A nanobody against the quinol monooxygenase YgiN

The target was the quinol monooxygenase YgiN from Sphingopyxis: MIIVIGILDLRHCNLDAAGAVAAEHMASVAAQPGCAHCSIAVDCTDPHRLHLTERWDTPEAFLANGKSPRQKAFSDMIGELGITIVDLRAWAADEWIGLLQSAPKDSTR

The starting nanobody, numbered sequentially along its chain, was: QVQLVESGGGLVQAGGSLRLSCAASGFIYENSIMGWYRQAPGKEREFVAAITRRSGSTYYADSVKGRFTISRDNAKNTVYLQMNSLKPEDTAVYYCAVEEFIWDGGFYIDDYWGQGTQVTVSS

Predicted starting complex, target first:
């Protein structure tokens, strides 16, 4: 599994236009094969800061999406809109534990 | 810009081994991925293995785990694929690829491909 965490800055662009473009792109990414999760969120303490989170089933799914013509077109649009990528990182990881899974209650504990 | 040349393909009996090499000419960013893909006749190209140039982290398709080992020599701009316990199903053209992360106003991944080397595994 690949986990992507990104930070975008919108201080130098029209917030409504940039937000709409980012939301449309994330919807297209979420539809890609092997995308388990894709979201972008406004920082609750800074309306010019967006947090990107993606989960990809495999490295090849992540790479295939990054190579798509749609990703290149969005990359060009980011530059035109004045959106700044502050940080973008990817980790290879496995789920350690499903924290929301119910565990049997142990009455002897 | 970047040219990739594969070598080491050939004909081998099932259970045998081959070692593929991919030499890159030209500049490759340190923060890039080198790897191998394969395509059997009438099938889509599929991922085989990859290694990150900087950290040496490796990734394998499930179909080759435990049989194939990817390695790199960054000083020679070369990536290797050691293929052991070969099966007839491994018969394909093997392509070397470099994936570069492009950060120029936005983000996308660019790729470069070799011409491929034939691997044929006879039963």
């Amino acid at each position: 599994m690949i986990i992507v965490i990104g930070i975008l800055d919108l201080r130098h662009c029209n917030l409504d236009a940039a937000g709409a473009v980012a939301a449309e792109h994330m919807a297209s990414v979420a539809a890609q094969p092997g995308c388990a999760h894709c979201s972008i969120a406004v920082d609750c303490t800074d309306p010019h800061r967006l947090h990107l989170t993606e989960r990809w089933d495999t490295p090849e799914a992540f790479l295939a999406n990054g190579k798509s013509p749609r990703q290149k077109a969005f990359s060009d649009m980011i530059g035109e809109l004045g959106i700044t990528i502050v940080d973008l990182r990817a980790w290879a990881a496995d789920e350690w534990i499903g924290l929301l899974q119910s565990a049997p209650k142990d009455s002897t504990r | 810009q970047v040219q990739l040349v594969e070598s080491g393909g050939g004909l081998v009996q099932a259970g045998g081994s081959l070692r593929l090499s991919c030499a890159a000419s030209g500049f490759i960013y340190e923060n890039s991925i080198m790897g191998w893909y394969r395509q059997a006749p009438g099938k889509e190209r599929e991922f085989v293995a990859a290694i990150t140039r900087r950290s040496g982290s490796t990734y394998y398709a499930d179909s080759v785990k435990g049989r194939f080992t990817i390695s790199r020599d960054n000083a020679k701009n070369t990536v290797y694929l050691q293929m052991n316990s070969l099966k007839p199903e491994d018969t394909a053209v093997y392509y070397c690829a470099v994936e570069e992360f492009i950060w120029d106003g936005g983000f996308y991944i660019d790729d470069y491909w070799g011409q491929g080397t034939q691997v044929t595994v006879s039963s």

All structures and all changes in binding described here were computed, and none was checked by experiment.

The first step, S32A/E99H/W103M, was predicted to be neutral. In the binder's CDR3 loop, E99 had formed a salt bridge with the target's K67, whereas histidine kept only the packing on L63. The flexible M103 touched the target's L88 as well as I85, and position 32 made no steady contact either way. Gains and losses may have cancelled. The starting design remained the template, the best design so far, on which each step was built.

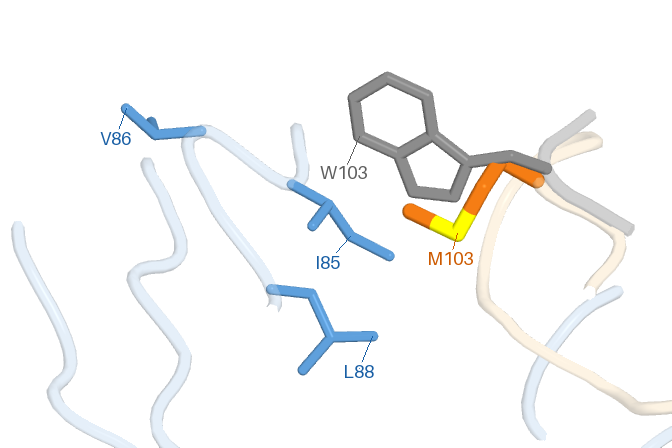
W103M beside the target's I85, V86 and L88, with the old side chain gray, the new one orange and target residues blue. Dashes in these pictures mark polar contacts in a single prediction; only those that persist from model to model count as bonds in the text.

Y59L/F107H came out far behind in the prediction. Leucine in CDR2 still packed on the target's P59 and A92, and H107 even added a hydrogen bond to Q71. However, the binder's I33 and F101 lost the target's L63, and a polar ring probably suited the hydrophobic surface at L88 less than phenylalanine had.

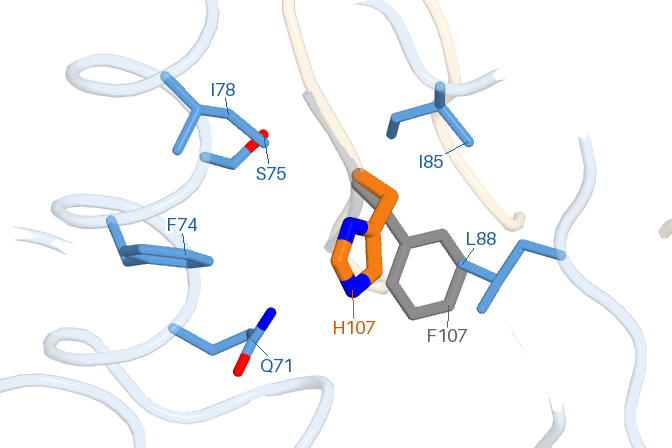
F107H among the target's Q71, F74, S75, I78, I85 and L88.

With E99H/F101I/I109V, the prediction was essentially unchanged, and the template stayed. The salt bridge from position 99 disappeared again, and I101 made no steady contact. V109 gave up the target's F62 but kept L63, K67 and the backbone hydrogen bond with G66. Meanwhile the binder's Y59 reached the target's M1 and I2, perhaps compensating.

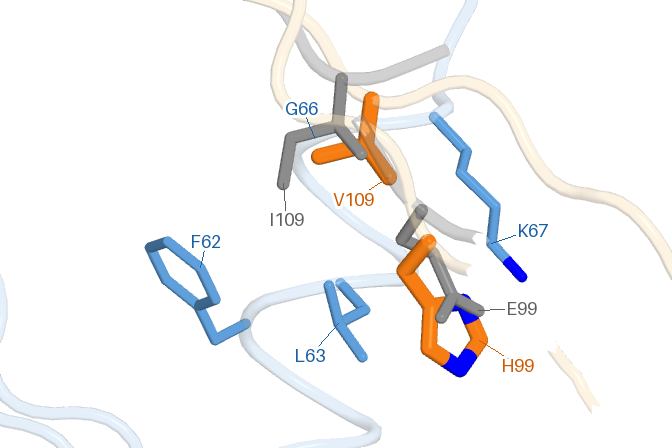
I109V and E99H near the target's F62, L63, G66 and K67.

F101H/G105Y was predicted to be strongly deleterious. F101 had rested on the target's L63, and G105 had only grazed the region around S75 and G79. The variant could not be placed on the target with confidence, so no contacts explain the loss.

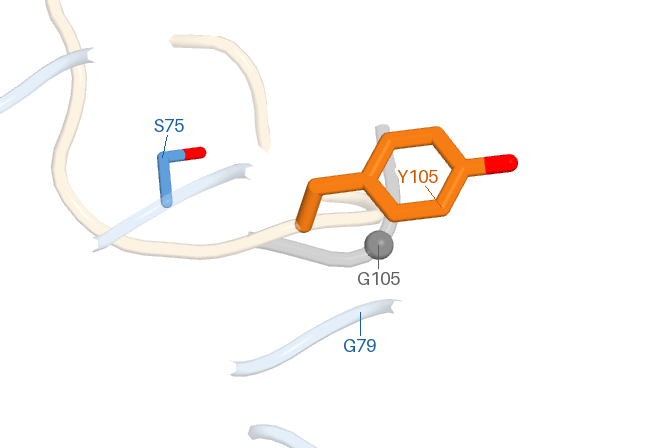
G105Y near the target's S75 and G79.

Next came Y59L/E99P/F101W, which fell behind in the prediction. Here L59 traded the target's P59 and A92 for E60, a poor partner for a hydrocarbon side chain. P99 and W101 both touched the target's L63, but proline could not pair with K67.

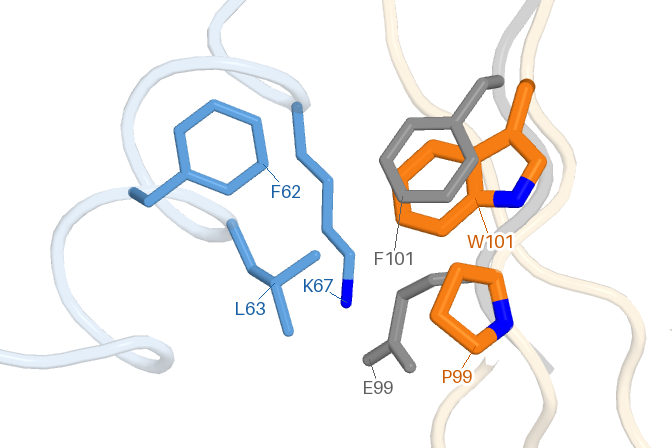
E99P and F101W by the target's F62, L63 and K67.

G106L/Y108H came out far behind, with no reliable predicted placement. Y108 had lain across the target's helical residues Q71, K72 and S75, while G106 sat close to S75 and I78. Crowding from leucine and loss of the broad tyrosine ring were both possible causes.

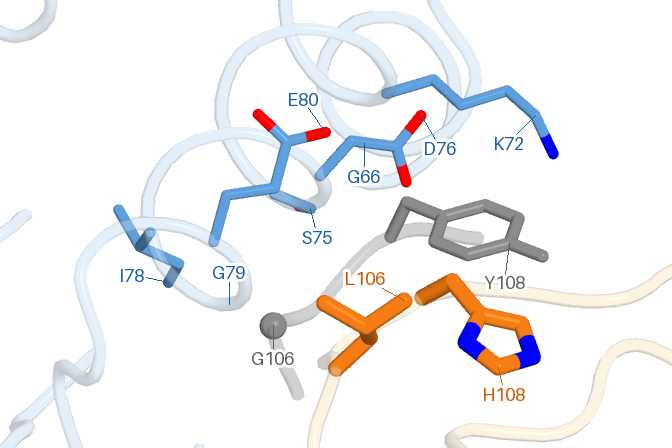
G106L and Y108H with nearby target residues, including K72, S75, D76 and I78.

The prediction for I33M/E99W/G105I was deleterious. M33 in CDR1 and W99 both preserved packing on the target's L63, and I105 gained G79. The bridge from position 99 to K67 was lost, but neutral steps had lost it too, so the contacts gave no clear explanation.

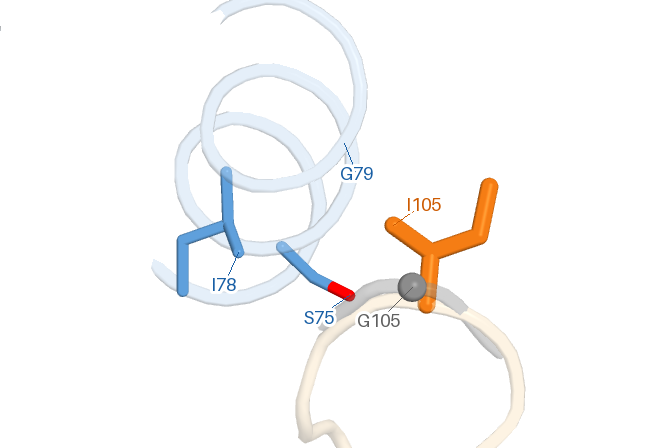
G105I next to the target's S75, I78 and G79.

E99D/W103I/G105L was predicted to be neutral and was not carried forward. The shorter aspartate kept the salt bridge with the target's K67, I103 only brushed I85, and L105 packed on G79. Evidently position 105 could accept a side chain, and the large ring at 103 was dispensable in this combination.

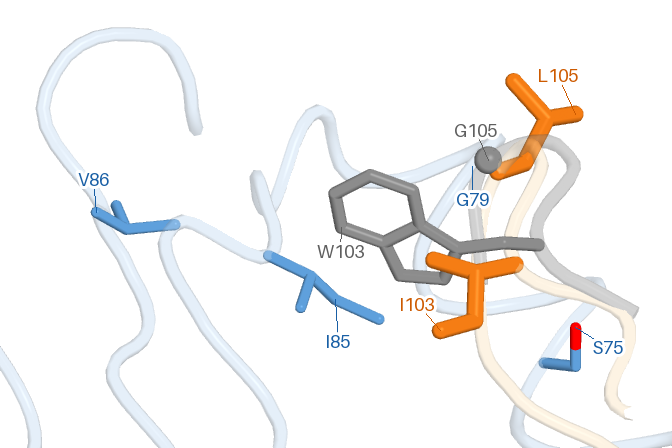
G105L and W103I near the target's S75, G79, I85 and V86.

Y59T/F101Y/I109L landed far behind in the prediction. The original residues had covered the target's P59, A92 and the helix from F62 to K67. With all of them changed, the model found no convincing arrangement, and no single swap could be blamed.

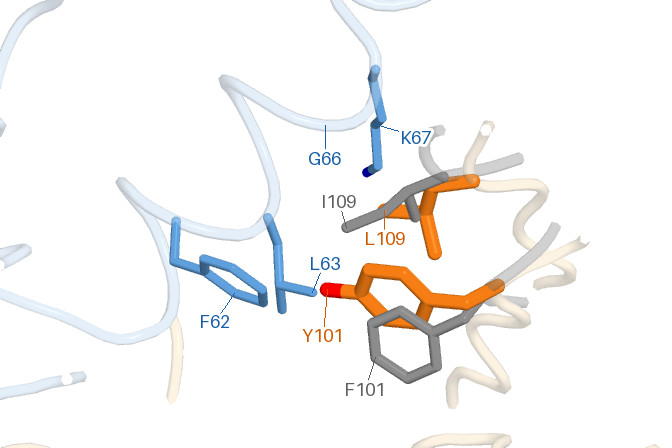
I109L and F101Y by the target's F62, L63, G66 and K67.

For G105D/Y108N, the predicted effect was strongly deleterious. D105 hardly met the target. N108 made a hydrogen bond to the target's K72 but lost tyrosine's packing along the helix. Its neighbours suffered too: F107 lost its backbone bond to Q71, and I109 left F62 and L63. This suggested that the tyrosine helped seat the whole loop.

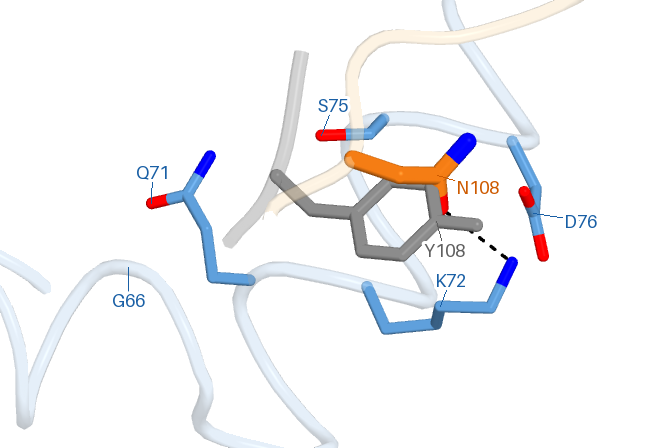
Y108N beside the target's G66, Q71, K72, S75 and D76.

E99Y/Y108E/I109M came out far behind in the prediction. Y99 touched only the target's L63, and E108 replaced ring packing with a salt bridge to K72. M109 lost the backbone hydrogen bond with G66, and F107 lost its bond to Q71. An exposed charge pair apparently could not make up for a loosened backbone.

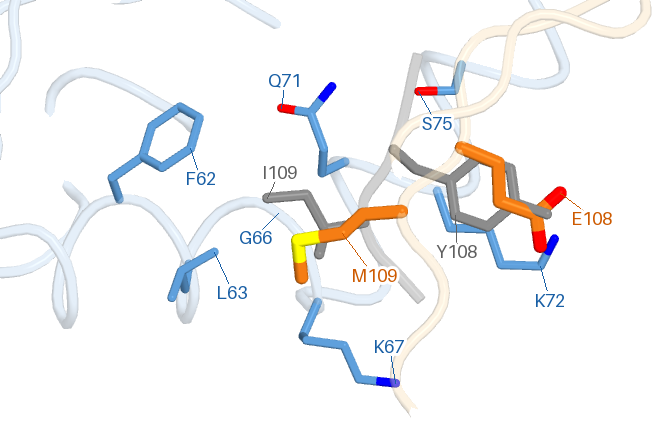
I109M and Y108E along the target's surface from F62 to S75.

G106S/I109M was predicted to be highly deleterious. Serine made only glancing contact, and the backbone bonds to the target's G66 and Q71 vanished again, this time with Y108 still present. Methionine, common to both steps, was a suspect: it lacks the branch near the backbone that helps isoleucine and valine hold a chain extended.

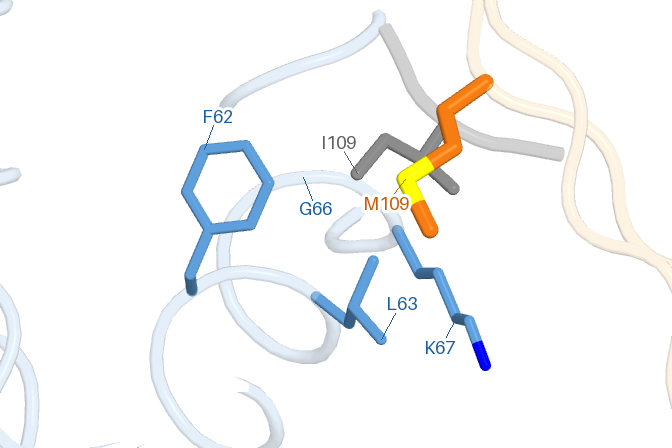
I109M against the target's F62, L63, G66 and K67.

W103I/G106N/F107V finished far behind in the prediction. I103 lost the target's I85, although N106 hydrogen-bonded to S75 and V107 packed on F74, S75, I78 and I85 in place of L88. Since W103I had been tolerated earlier, the loss of the glycine or the phenylalanine was the likelier cause.

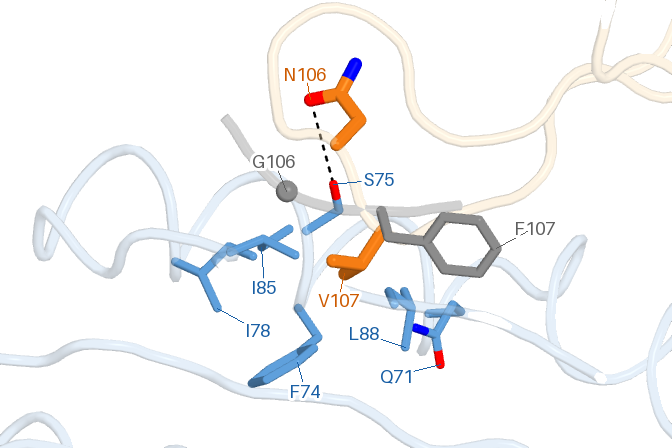
F107V and G106N near the target's Q71, F74, S75, I78, I85 and L88.

E99Y/G106S/F107L was predicted to be strongly deleterious. The nanobody shifted on the target. Y99 lacked the bridge to K67, S106 added no firm contact, and L107 retained just its backbone bond to S75. The binder's Y108 also came away from Q71 and K72, consistent with an unseated loop.

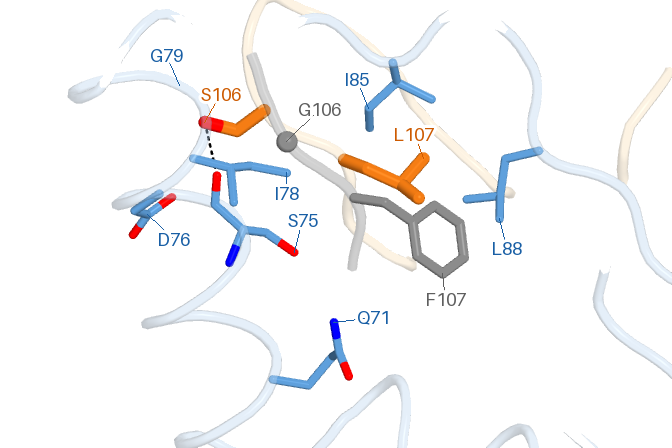
F107L and G106S with nearby target residues, including Q71, S75, I85 and L88.

R54E/D104N came out ahead in the prediction and became the template. Position 54 in CDR2 made no steady contact before or after. D104 had made none either, but asparagine hydrogen-bonded to the target's S75 and D76, and the binder's G106 gained a backbone bond with S75. An aspartate would tend to repel D76, whereas a neutral amide can donate a hydrogen bond to it. That made D104N the plausible contributor, though it was never tested alone.

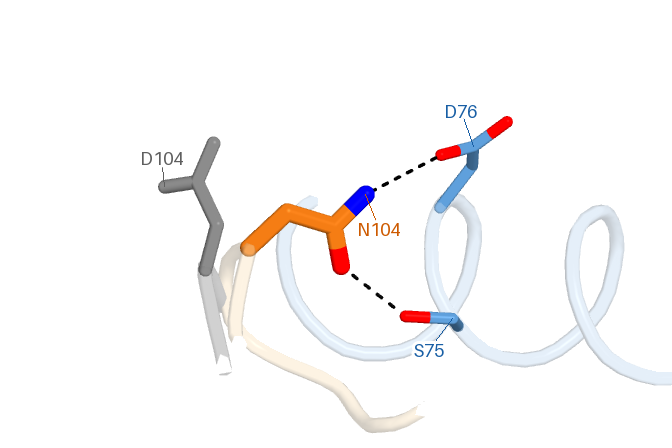
D104N beside the target's S75 and D76.

On that template, E99H/F107W/I109V was predicted to be beneficial and was carried forward. Tryptophan kept phenylalanine's packing on the target's F62 and L88, retained the backbone bonds to Q71 and S75, and spread onto G66 and Q71. As before, H99 gave up the salt bridge, V109 left F62 but stayed bonded to G66, and Y59 reached M1 and I2. Those accompanying swaps had appeared in a neutral step, which pointed to the larger ring without isolating it. The smaller valine may have made room for it.

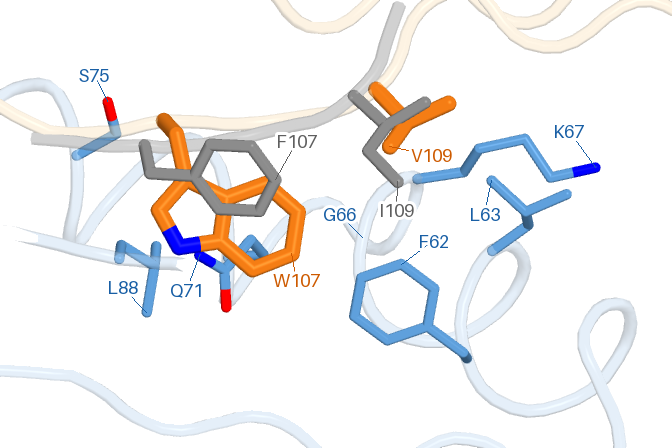
F107W and I109V among the target's F62, L63, G66, K67, Q71, S75 and L88.

Y59M/D111G came out behind the new template in the prediction. Methionine still packed on the target's I2, P59 and A92, but could not reproduce tyrosine's hydrogen bonds to the backbone of M1 and D57. G111 lost aspartate's salt bridge with K67, and a new hydrogen bond from the binder's H99 to that lysine apparently did not compensate.

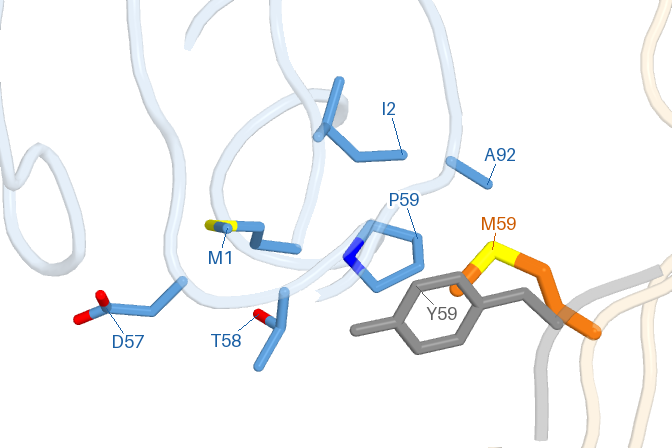
Y59M near the target's M1, I2, D57, T58, P59 and A92.

The best design therefore carried R54E/E99H/D104N/F107W/I109V. It came out far ahead of the start in the prediction, with a confidently modelled interface. Its sequence was: QVQLVESGGGLVQAGGSLRLSCAASGFIYENSIMGWYRQAPGKEREFVAAITRESGSTYYADSVKGRFTISRDNAKNTVYLQMNSLKPEDTAVYYCAVHEFIWNGGWYVDDYWGQGTQVTVSS

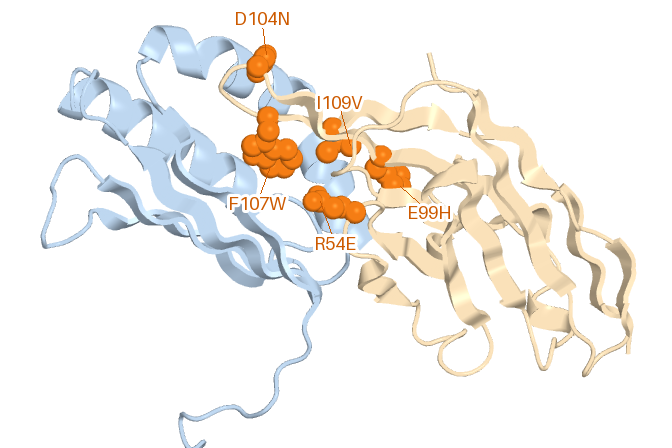
The final complex, with the target pale blue, the binder pale orange and the changed side chains as orange spheres.

For this target, the predictions favored a CDR3 held by backbone hydrogen bonds to the target's G66, Q71 and S75. On the binder, that meant a large aromatic at 107, preferably tryptophan, against F62 and L88, tyrosine at 108 across Q71 and K72, and valine or isoleucine at 109 over L63. They also favored an amide at 104 facing S75 and D76, an acid at 111 paired with K67, and tyrosine at 59 to combine packing with hydrogen bonding. F101 and W103 supplied further hydrophobic contact, but they and the acid at 99 could be replaced in some combinations.

The predictions disfavored designs that replaced G106 or Y59, shrank the ring at 107, put a smaller polar residue at 108, or used leucine or methionine at 109. Because the swaps always came in groups, these preferences remained inferences.